Designing a minibinder against bacterial ribosomal protein uS9

The starting design is a 93-residue minibinder that lays its third strand across the target, the bacterial small ribosomal subunit protein uS9.

Target sequence: MAVSAANDFLGTGRRKSSVARVRLRPGSGNIVVNKKSLEEYFVRQQDRSAVTAPLEQAGKQAEIDVVIRVHGGGTTGQSGACRLGIARALAKFDPELEAGLREAHLMTRDGRMKERKKPGLRGARKSTQFSKR

Starting design: MRELSVRIFIPKDEYSEKFYKYIMGPEYEGPEEGEVLVVIRDGDEIIAEEEYNLNLEKIKKELRRELKNYKGFSEEEIEEVLKEVEKIIKELQ

The predicted pose of the binder on its target:
């Protein structure tokens, strides 16, 4: 498993209960998902196509290596999470790509996560809260 | 009126484990060495959660772009978030 480089472009995608953490780096078009090839991990073509769609939209499929760690949900949720994560990482890689990705609806989140319980987000020395004045 | 808050998770922070697993899922082990997880809330709603390389200028640049695309964020609100992120990151160093 390759260790992350300081210059990786990171993107997080969420779809239903699936979370994908995506790392992009210049390369030759290799896509690795949870330490397996794209075809080994996503056996359905629909899921593989969802993963490659943002790269195809950006015209970067042969120029970028992608490393993905994805967890939770079923395979359709996971491939959707990967798609969003890749799109978000691509926008960091080249901000000029963002408009095209949005026009193709590849950066649309599936609803917002709400914190349904009492606020348990306390990192006393690592976070602060402020109000808009 | 927004009630914005910023929380930043660091590698190997056992105190924060249940919090970031709630946000990112039980299989998430926290950010990797050299990276941070930044979470932005509007009241009780998590509106942004993303990992970044621990580099203040890159974090500010990338986060600014993301927030500009979030509907309803003013330039002033974006700058307030970035100032808070900067404050927290500097305290970590």
């Amino acid at each position: 498993m390759a260790v992350s480089a300081a210059n990786d472009f990171l993107g997080t995608g969420r779809r239903k209960s699936s979370v994908a953490r995506v790392r992009l780096r210049p390369g030759s078009g290799n896509i690795v998902v949870n330490k397996k090839s794209l075809e080994e991990y996503f056996v359905r073509q629909q899921d593989r196509s969802a993963v490659t769609a943002p790269l195809e939209q950006a015209g970067k499929q042969a120029e970028i290596d992608v490393v993905i760690r994805v967890h939770g949900g079923g395979t359709t949720g996971q491939s959707g999470a990967c798609r969003l994560g890749i799109a978000r990482a691509l926008a960091k890689f080249d901000p000029e790509l963002e408009a095209g990705l949005r026009e193709a609806h590849l950066m649309t989140r599936d609803g917002r996560m709400k914190e349904r319980k009492k606020p348990g987000l306390r990192g006393a020395r690592k976070s602060t809260q402020f109000s808009k004045r | 009126m927004r009630e914005l808050s910023v929380r930043i998770f660091i590698p190997k922070d056992e105190y924060s484990e249940k919090f970031y697993k709630y946000i990112m899922g039980p299989e998430y082990e926290g950010p990797e060495e050299g990276e941070v997880l930044v979470v932005i809330r509007d009241g009780d709603e998590i509106i942004a959660e993303e990992e970044y390389n621990l580099n203040l200028e890159k974090i500010k640049k990338e986060l600014r772009r993301e927030l500009k695309n979030y509907k309803g964020f003013s330039e002033e609100e974006i700058e307030e978030v970035l100032k808070e992120v900067e404050k927290i990151i500097k305290e970590l160093q």

That strand is acidic, and the surface it meets is basic. The binder's Glu49 forms salt bridges with target Arg14 and Arg109, Glu50 with Arg88 and Lys92, and Glu51 with Arg21. The binder's second helix rests against the target from Arg88 to Arg102, while its N-terminal residues pair, backbone to backbone, with target Phe130 and Lys132.

All structures and outcomes here come from comparing computed models, and none is measured. Each round mutates the best design so far, called the parent sequence.

Round 1. Following E51F, the target is predicted to be bound about as well as by the parent sequence. On the binder's third strand, Glu51 gives up its salt bridge to target Arg21, and the phenyl ring lies against Leu10 and Arg21 instead. Nonpolar contact may compensate for the lost charge pair, although the binder also shifts. The mutation is not kept.

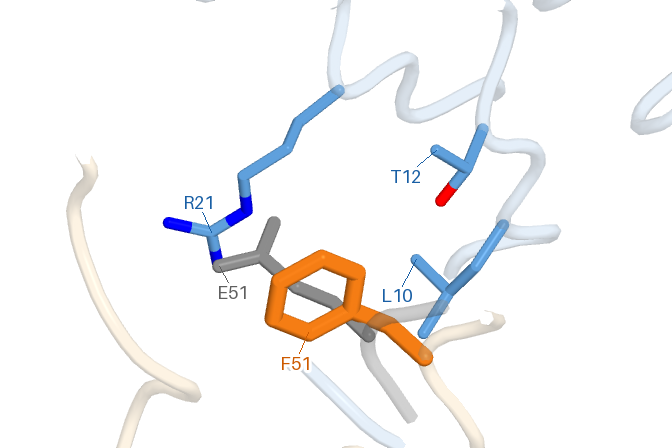
E51F beside target Leu10, Thr12 and Arg21, with the old side chain in gray, the new one in orange and target residues in blue. Only one of the repeated predictions is pictured each time, with dashes for its possible hydrogen bonds; a bond that most other predictions lack is treated as absent in the text.

Round 2. Introducing D13E, E50V and E66F into the binder decreases its predicted affinity. Asp13, in a loop, has no stable partner. Glu50 hydrogen-bonds to target Thr12 besides pairing with Arg88 and Lys92, and Glu66, on the second helix, also pairs with Arg88. The variant cannot be placed reliably, so its contacts are unknown. Removing two acids from a basic patch is a plausible cause, but no mutation is isolated.

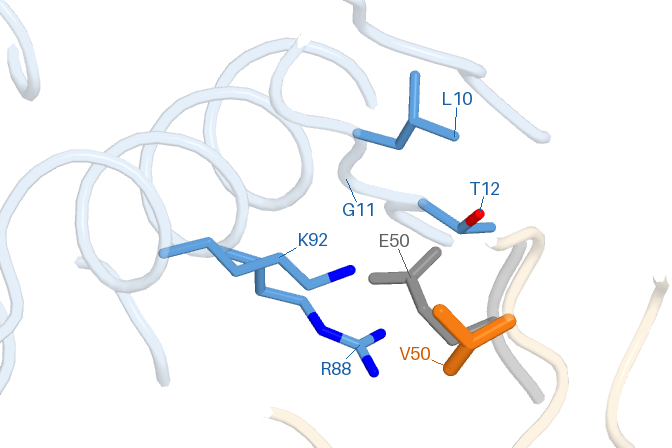
E50V, overlaid on the parent's pose, with target Leu10, Gly11, Thr12, Arg88 and Lys92.

Round 3. With E49L, E50Y and L92Q, modelled engagement of the target wanes. Leu92, on the binder's third helix, has no regular contact to lose, whereas Glu49 and Glu50 tie the third strand to target Arg14, Arg109, Arg88 and Lys92. No dependable binding arrangement emerges. Neither leucine nor tyrosine can form a salt bridge, which again suggests that this surface prefers acids.

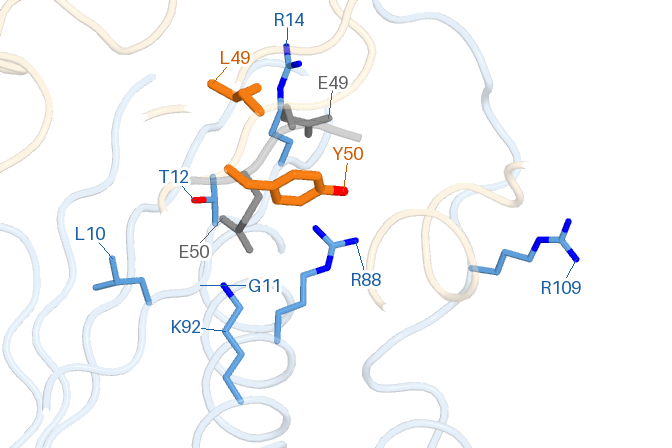
E49L and E50Y near target Thr12, Arg14, Arg88, Lys92 and Arg109.

Round 4. E50D is a large gain for predicted binding. Aspartate keeps the charge on a side chain one carbon shorter. It retains the hydrogen bonds to target Thr12 and the salt bridge to Lys92, while giving up the Arg88 bridge and the packing around Gly11. The binder shifts, bringing its Met24 against target Arg14 and its Tyr28 against Val19, and letting its Glu27 hydrogen-bond to the Gly72 backbone. The shorter, less flexible acid may let the whole binder seat better. This variant becomes the parent sequence.

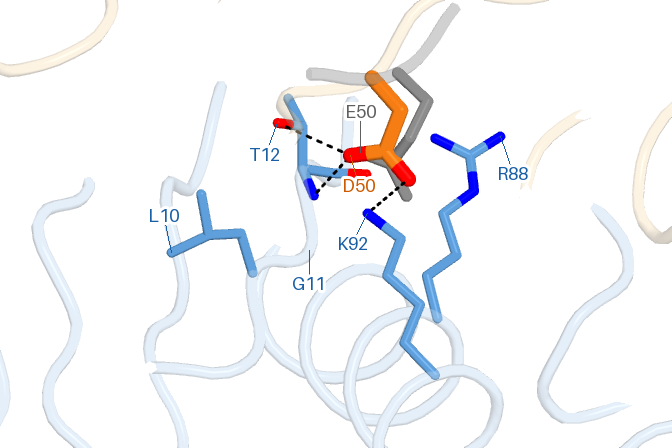
E50D among target Leu10, Gly11, Thr12, Arg88 and Lys92.

Round 5. N53L seems not to matter for predicted binding. Asn53, on the binder's third strand, hydrogen-bonds to the backbone of target Asp8. Leucine's side chain cannot do so, and nestles against Ala6, Asp8 and Leu10 as the pose adjusts. The trade of a polar bond for packing appears roughly even, and the parent sequence stands.

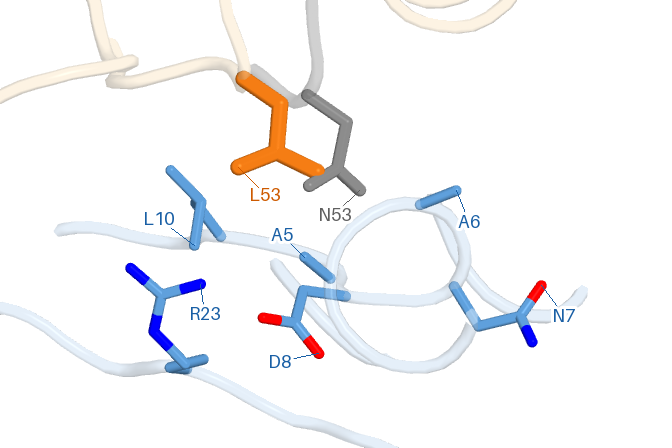
N53L near target Ala6, Asp8, Leu10 and Arg23.

Round 6. The mutation is K71Y, and this binder is expected to bind more weakly than the parent sequence. Lys71 sits in a binder loop without a lasting contact, while tyrosine hydrogen-bonds to target Arg88 and leans on Arg109. However, the binder moves and loses the contacts with Arg14, Val19 and Gly72 gained in round 4. The local gain may cost more elsewhere than it brings.

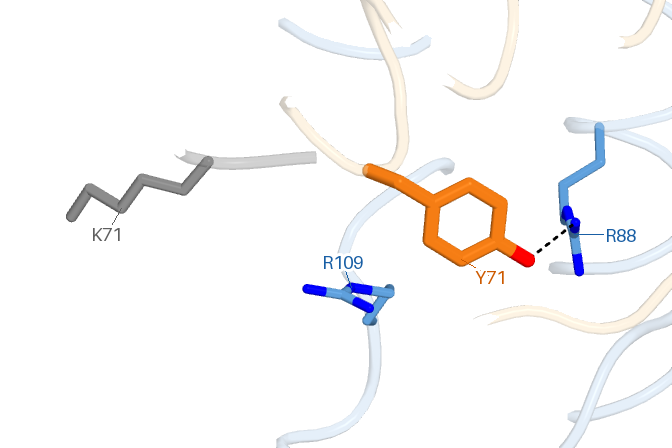
K71Y with target Arg88 and Arg109, the parent overlaid on the variant's pose.

Round 7. Following I10F, the target is predicted to be bound less well than by the parent sequence. The binder's loop residue Ile10 touches target Phe130, but the phenylalanine replacing it finds no steady partner, and the pose changes. The larger ring probably does not fit where the branched side chain does.

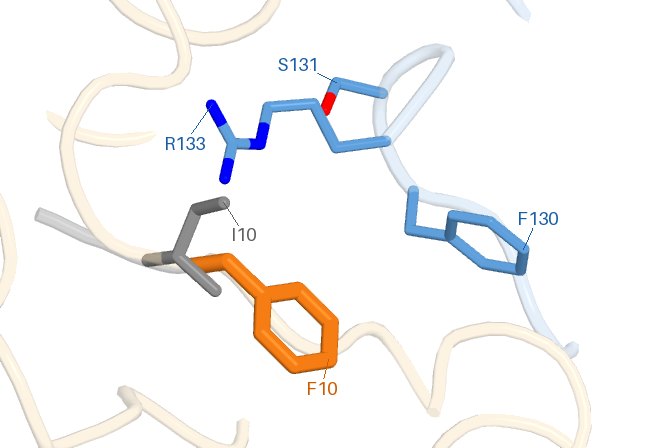
I10F near target Phe130, Ser131 and Arg133.

Round 8. Introducing R41D, E45I and D50N sharply decreases the computed affinity. In the parent, Arg41 on the second strand touches target Ala124, and Glu45 on the third only grazes Lys114 and Glu115. Asparagine at position 50 has about the size of aspartate but no charge to pair with target Lys92. That loss is a reasonable suspect, though the mutations come together and the variant has no trustworthy pose.

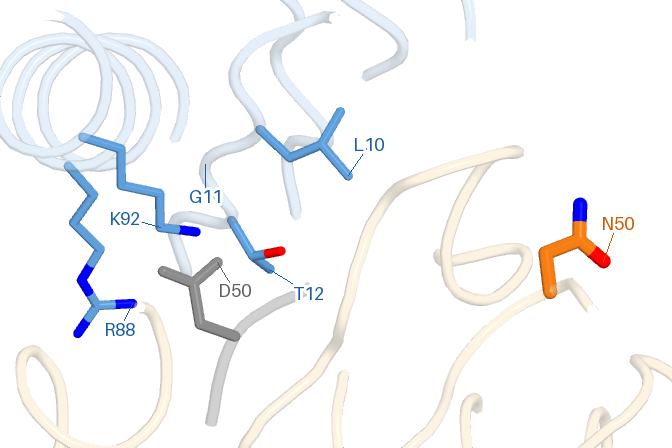
D50N, overlaid on the parent's pose, with target Thr12, Arg88 and Lys92.

Round 9. With L92S, modelled engagement of the target persists essentially unchanged. Near the binder's C-terminus, Leu92 only brushes target Phe130, and serine contacts Lys126 instead while the pose holds. This peripheral position appears not to need a hydrophobic side chain. The mutation is not carried forward.

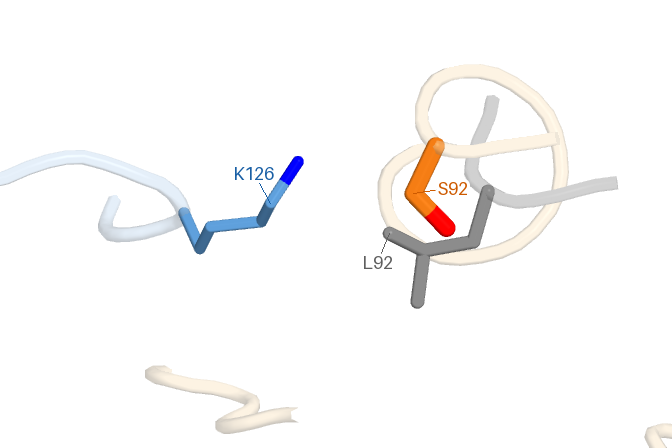
L92S with target Lys126, the parent overlaid on the variant's pose.

Round 10. Together, I10S, D50E and N53Q are a large loss for predicted binding. The binder's Ser10 loses the contact with target Phe130, while Gln53 hydrogen-bonds to the backbone of Ala5 as well as Asp8. Glu50 still reaches target Thr12 and Lys92, but the pose shifts. Since D50E reverses round 4, it probably contributes, although its share cannot be separated here.

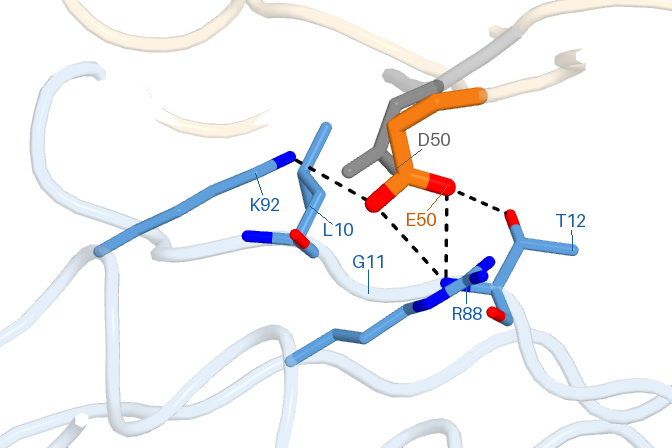
D50E among target Leu10, Gly11, Thr12, Arg88 and Lys92.

Round 11. The combination S5A, E29A and L92F seems to hurt predicted binding badly. Ala5, on the binder's first strand, picks up target Gln129, and Phe92 merely skims Lys126. In a binder loop, Glu29 pairs with target Arg21 and Arg69 and hydrogen-bonds to His71, and alanine does none of this. That is the most visible loss, but it is not tested alone.

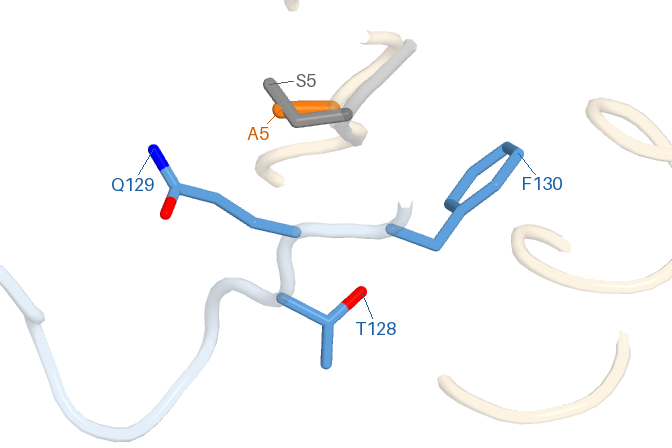
S5A with target Thr128, Gln129 and Phe130, the parent overlaid on the variant's pose.

Round 12. The mutations are L4P, Y28W and N53H, and this binder is expected to bind more weakly than the parent sequence. In the binder's loop, Trp28 keeps tyrosine's contacts with target Val19 and Arg21 and adds Arg69, Val70 and His71. His53 also reaches further along the target's N-terminal backbone. Position 4 has no stable contact before or after, so these local changes do not explain the result. Proline may disturb the first strand, and the shifted binder loses the salt bridge from its Glu35 to target Arg21.

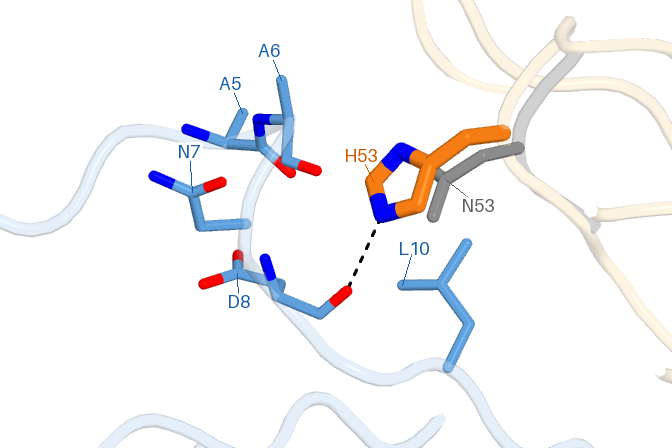
N53H near target Ala5, Ala6, Asp8 and Leu10.

Round 13. Following E27K, E45R and E51K, the target is predicted to be bound far worse than by the parent sequence. In the parent, Glu27 meets target His71 and Gly72, Glu45 lies just within reach of Lys114, and Glu51 pairs with Arg21. The variant has no reliable placement. Simply removing the charge at position 51 is tolerated in round 1, so repulsion between the new positive charges and the basic target is a likelier cause than that bridge's loss alone.

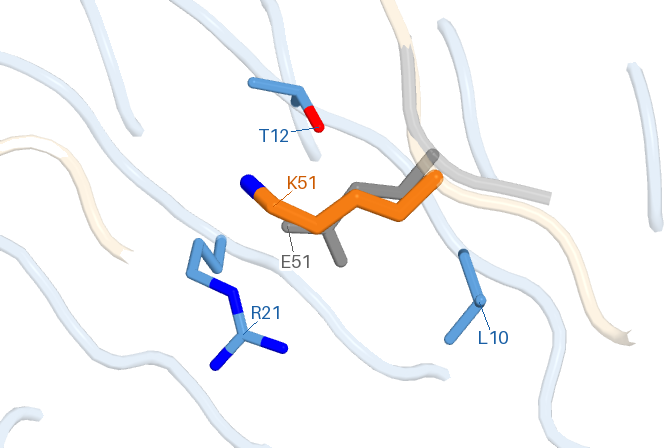
E51K, overlaid on the parent's pose, with target Leu10, Thr12 and Arg21.

Round 14. Introducing I47Y decreases the predicted affinity. Ile47, on the binder's third strand, makes no consistent contact. Tyrosine lies against target Arg112, and its backbone hydrogen-bonds to Arg109. The binder also moves, placing both its Asp42 and its Arg2 near Arg112. Repulsion between the arginines may offset the new contacts, but the explanation is uncertain.

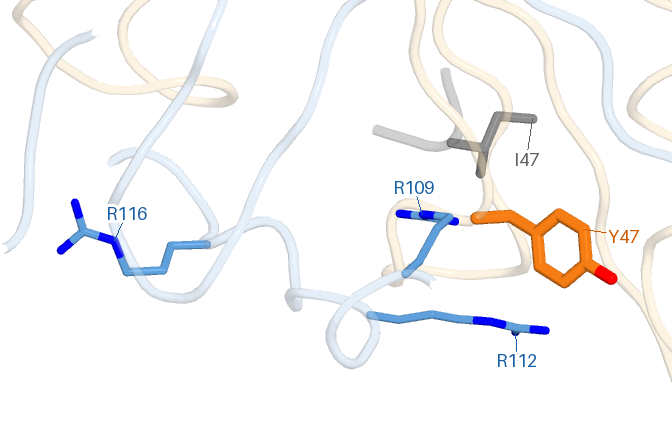
I47Y near target Arg109, Arg112 and Arg116.

Round 15. With S5E, N53L and K58R, modelled engagement of the target intensifies. Neither Ser5 nor Lys58 of the binder has a steady partner beforehand. Now Glu5 touches target Gln129, and Arg58 reaches from the second helix to hydrogen-bond with the backbone of Ala6 and Asp8 and rest on Phe9. Leu53 packs as in round 5, where it is neutral alone, so the gain presumably involves the other mutations or the combination. Arginine's broad guanidinium group suits neighboring backbone carbonyls, though its effect is not isolated. All three mutations enter the parent sequence.

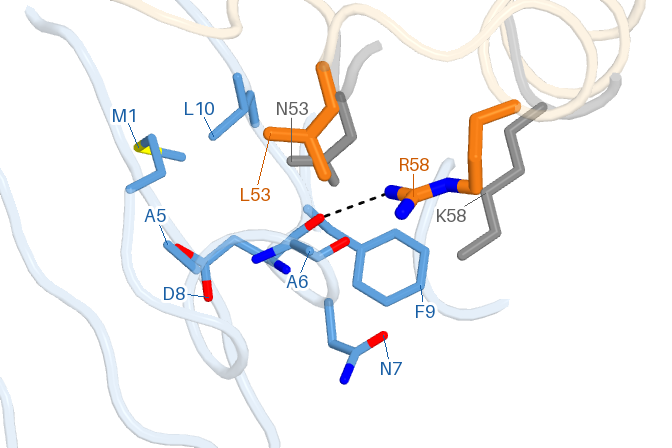
N53L and K58R near target Ala6, Asp8, Phe9 and Leu10.

Round 16. Together, Y15E, Y22Q and E32L are a large loss for predicted binding. On the binder's first helix, Tyr15 lightly touches target Gly123 and Arg125, and Tyr22 lies against Glu115 and Leu121. The binder's loop residue Glu32 forms a salt bridge with Arg21. The variant cannot be positioned with confidence. Lost aromatic packing, the lost charge pair or both may be responsible, and the mutations are dropped.

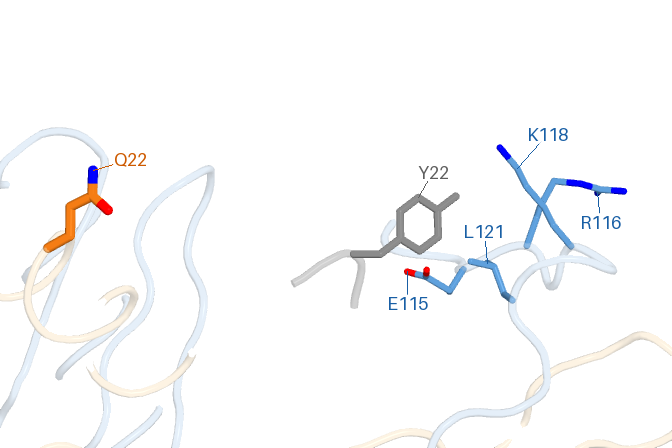
Y22Q, overlaid on the parent's pose, with target Glu115, Arg116, Lys118 and Leu121.

The best design is that of round 15, carrying S5E, E50D, N53L and K58R. It is predicted to bind far better than the starting design, and its interface is modelled with confidence.

Final design: MRELEVRIFIPKDEYSEKFYKYIMGPEYEGPEEGEVLVVIRDGDEIIAEDEYLLNLERIKKELRRELKNYKGFSEEEIEEVLKEVEKIIKELQ

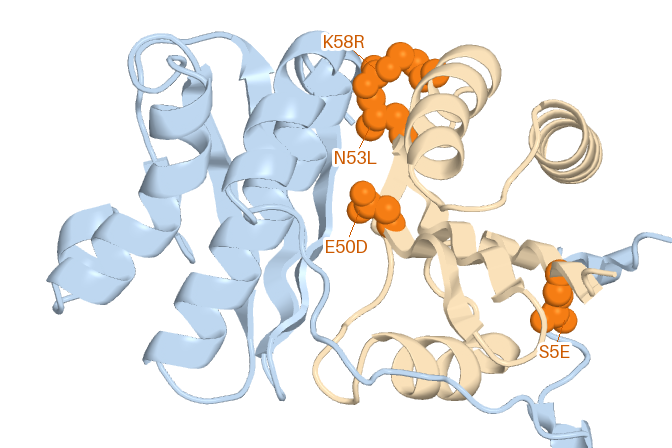
The final complex, with the target in pale blue, the binder in pale orange and the side chains that differ from the start as orange spheres.

For this target, the predictions favor an acidic third strand. The clearest preference is for aspartate at binder position 50, facing target Thr12 and Lys92, where side-chain length matters even when charge is kept. Beside it, Glu49 pairs with target Arg14, Arg88 and Arg109, while position 51 accepts glutamate or phenylalanine against Arg21. Evidence from combined mutations also supports keeping the binder's acidic loop at positions 27, 29 and 32 and its aromatic Tyr22, and adding Glu5, Leu53 and Arg58 as a set. Position 10 prefers isoleucine to phenylalanine, and position 92 tolerates serine.

The predictions disfavor stripping several acids from the binding face or turning them into bases. They also disfavor tyrosine at binder positions 47 and 71, where new local contacts come with a shifted pose and weaker expected binding.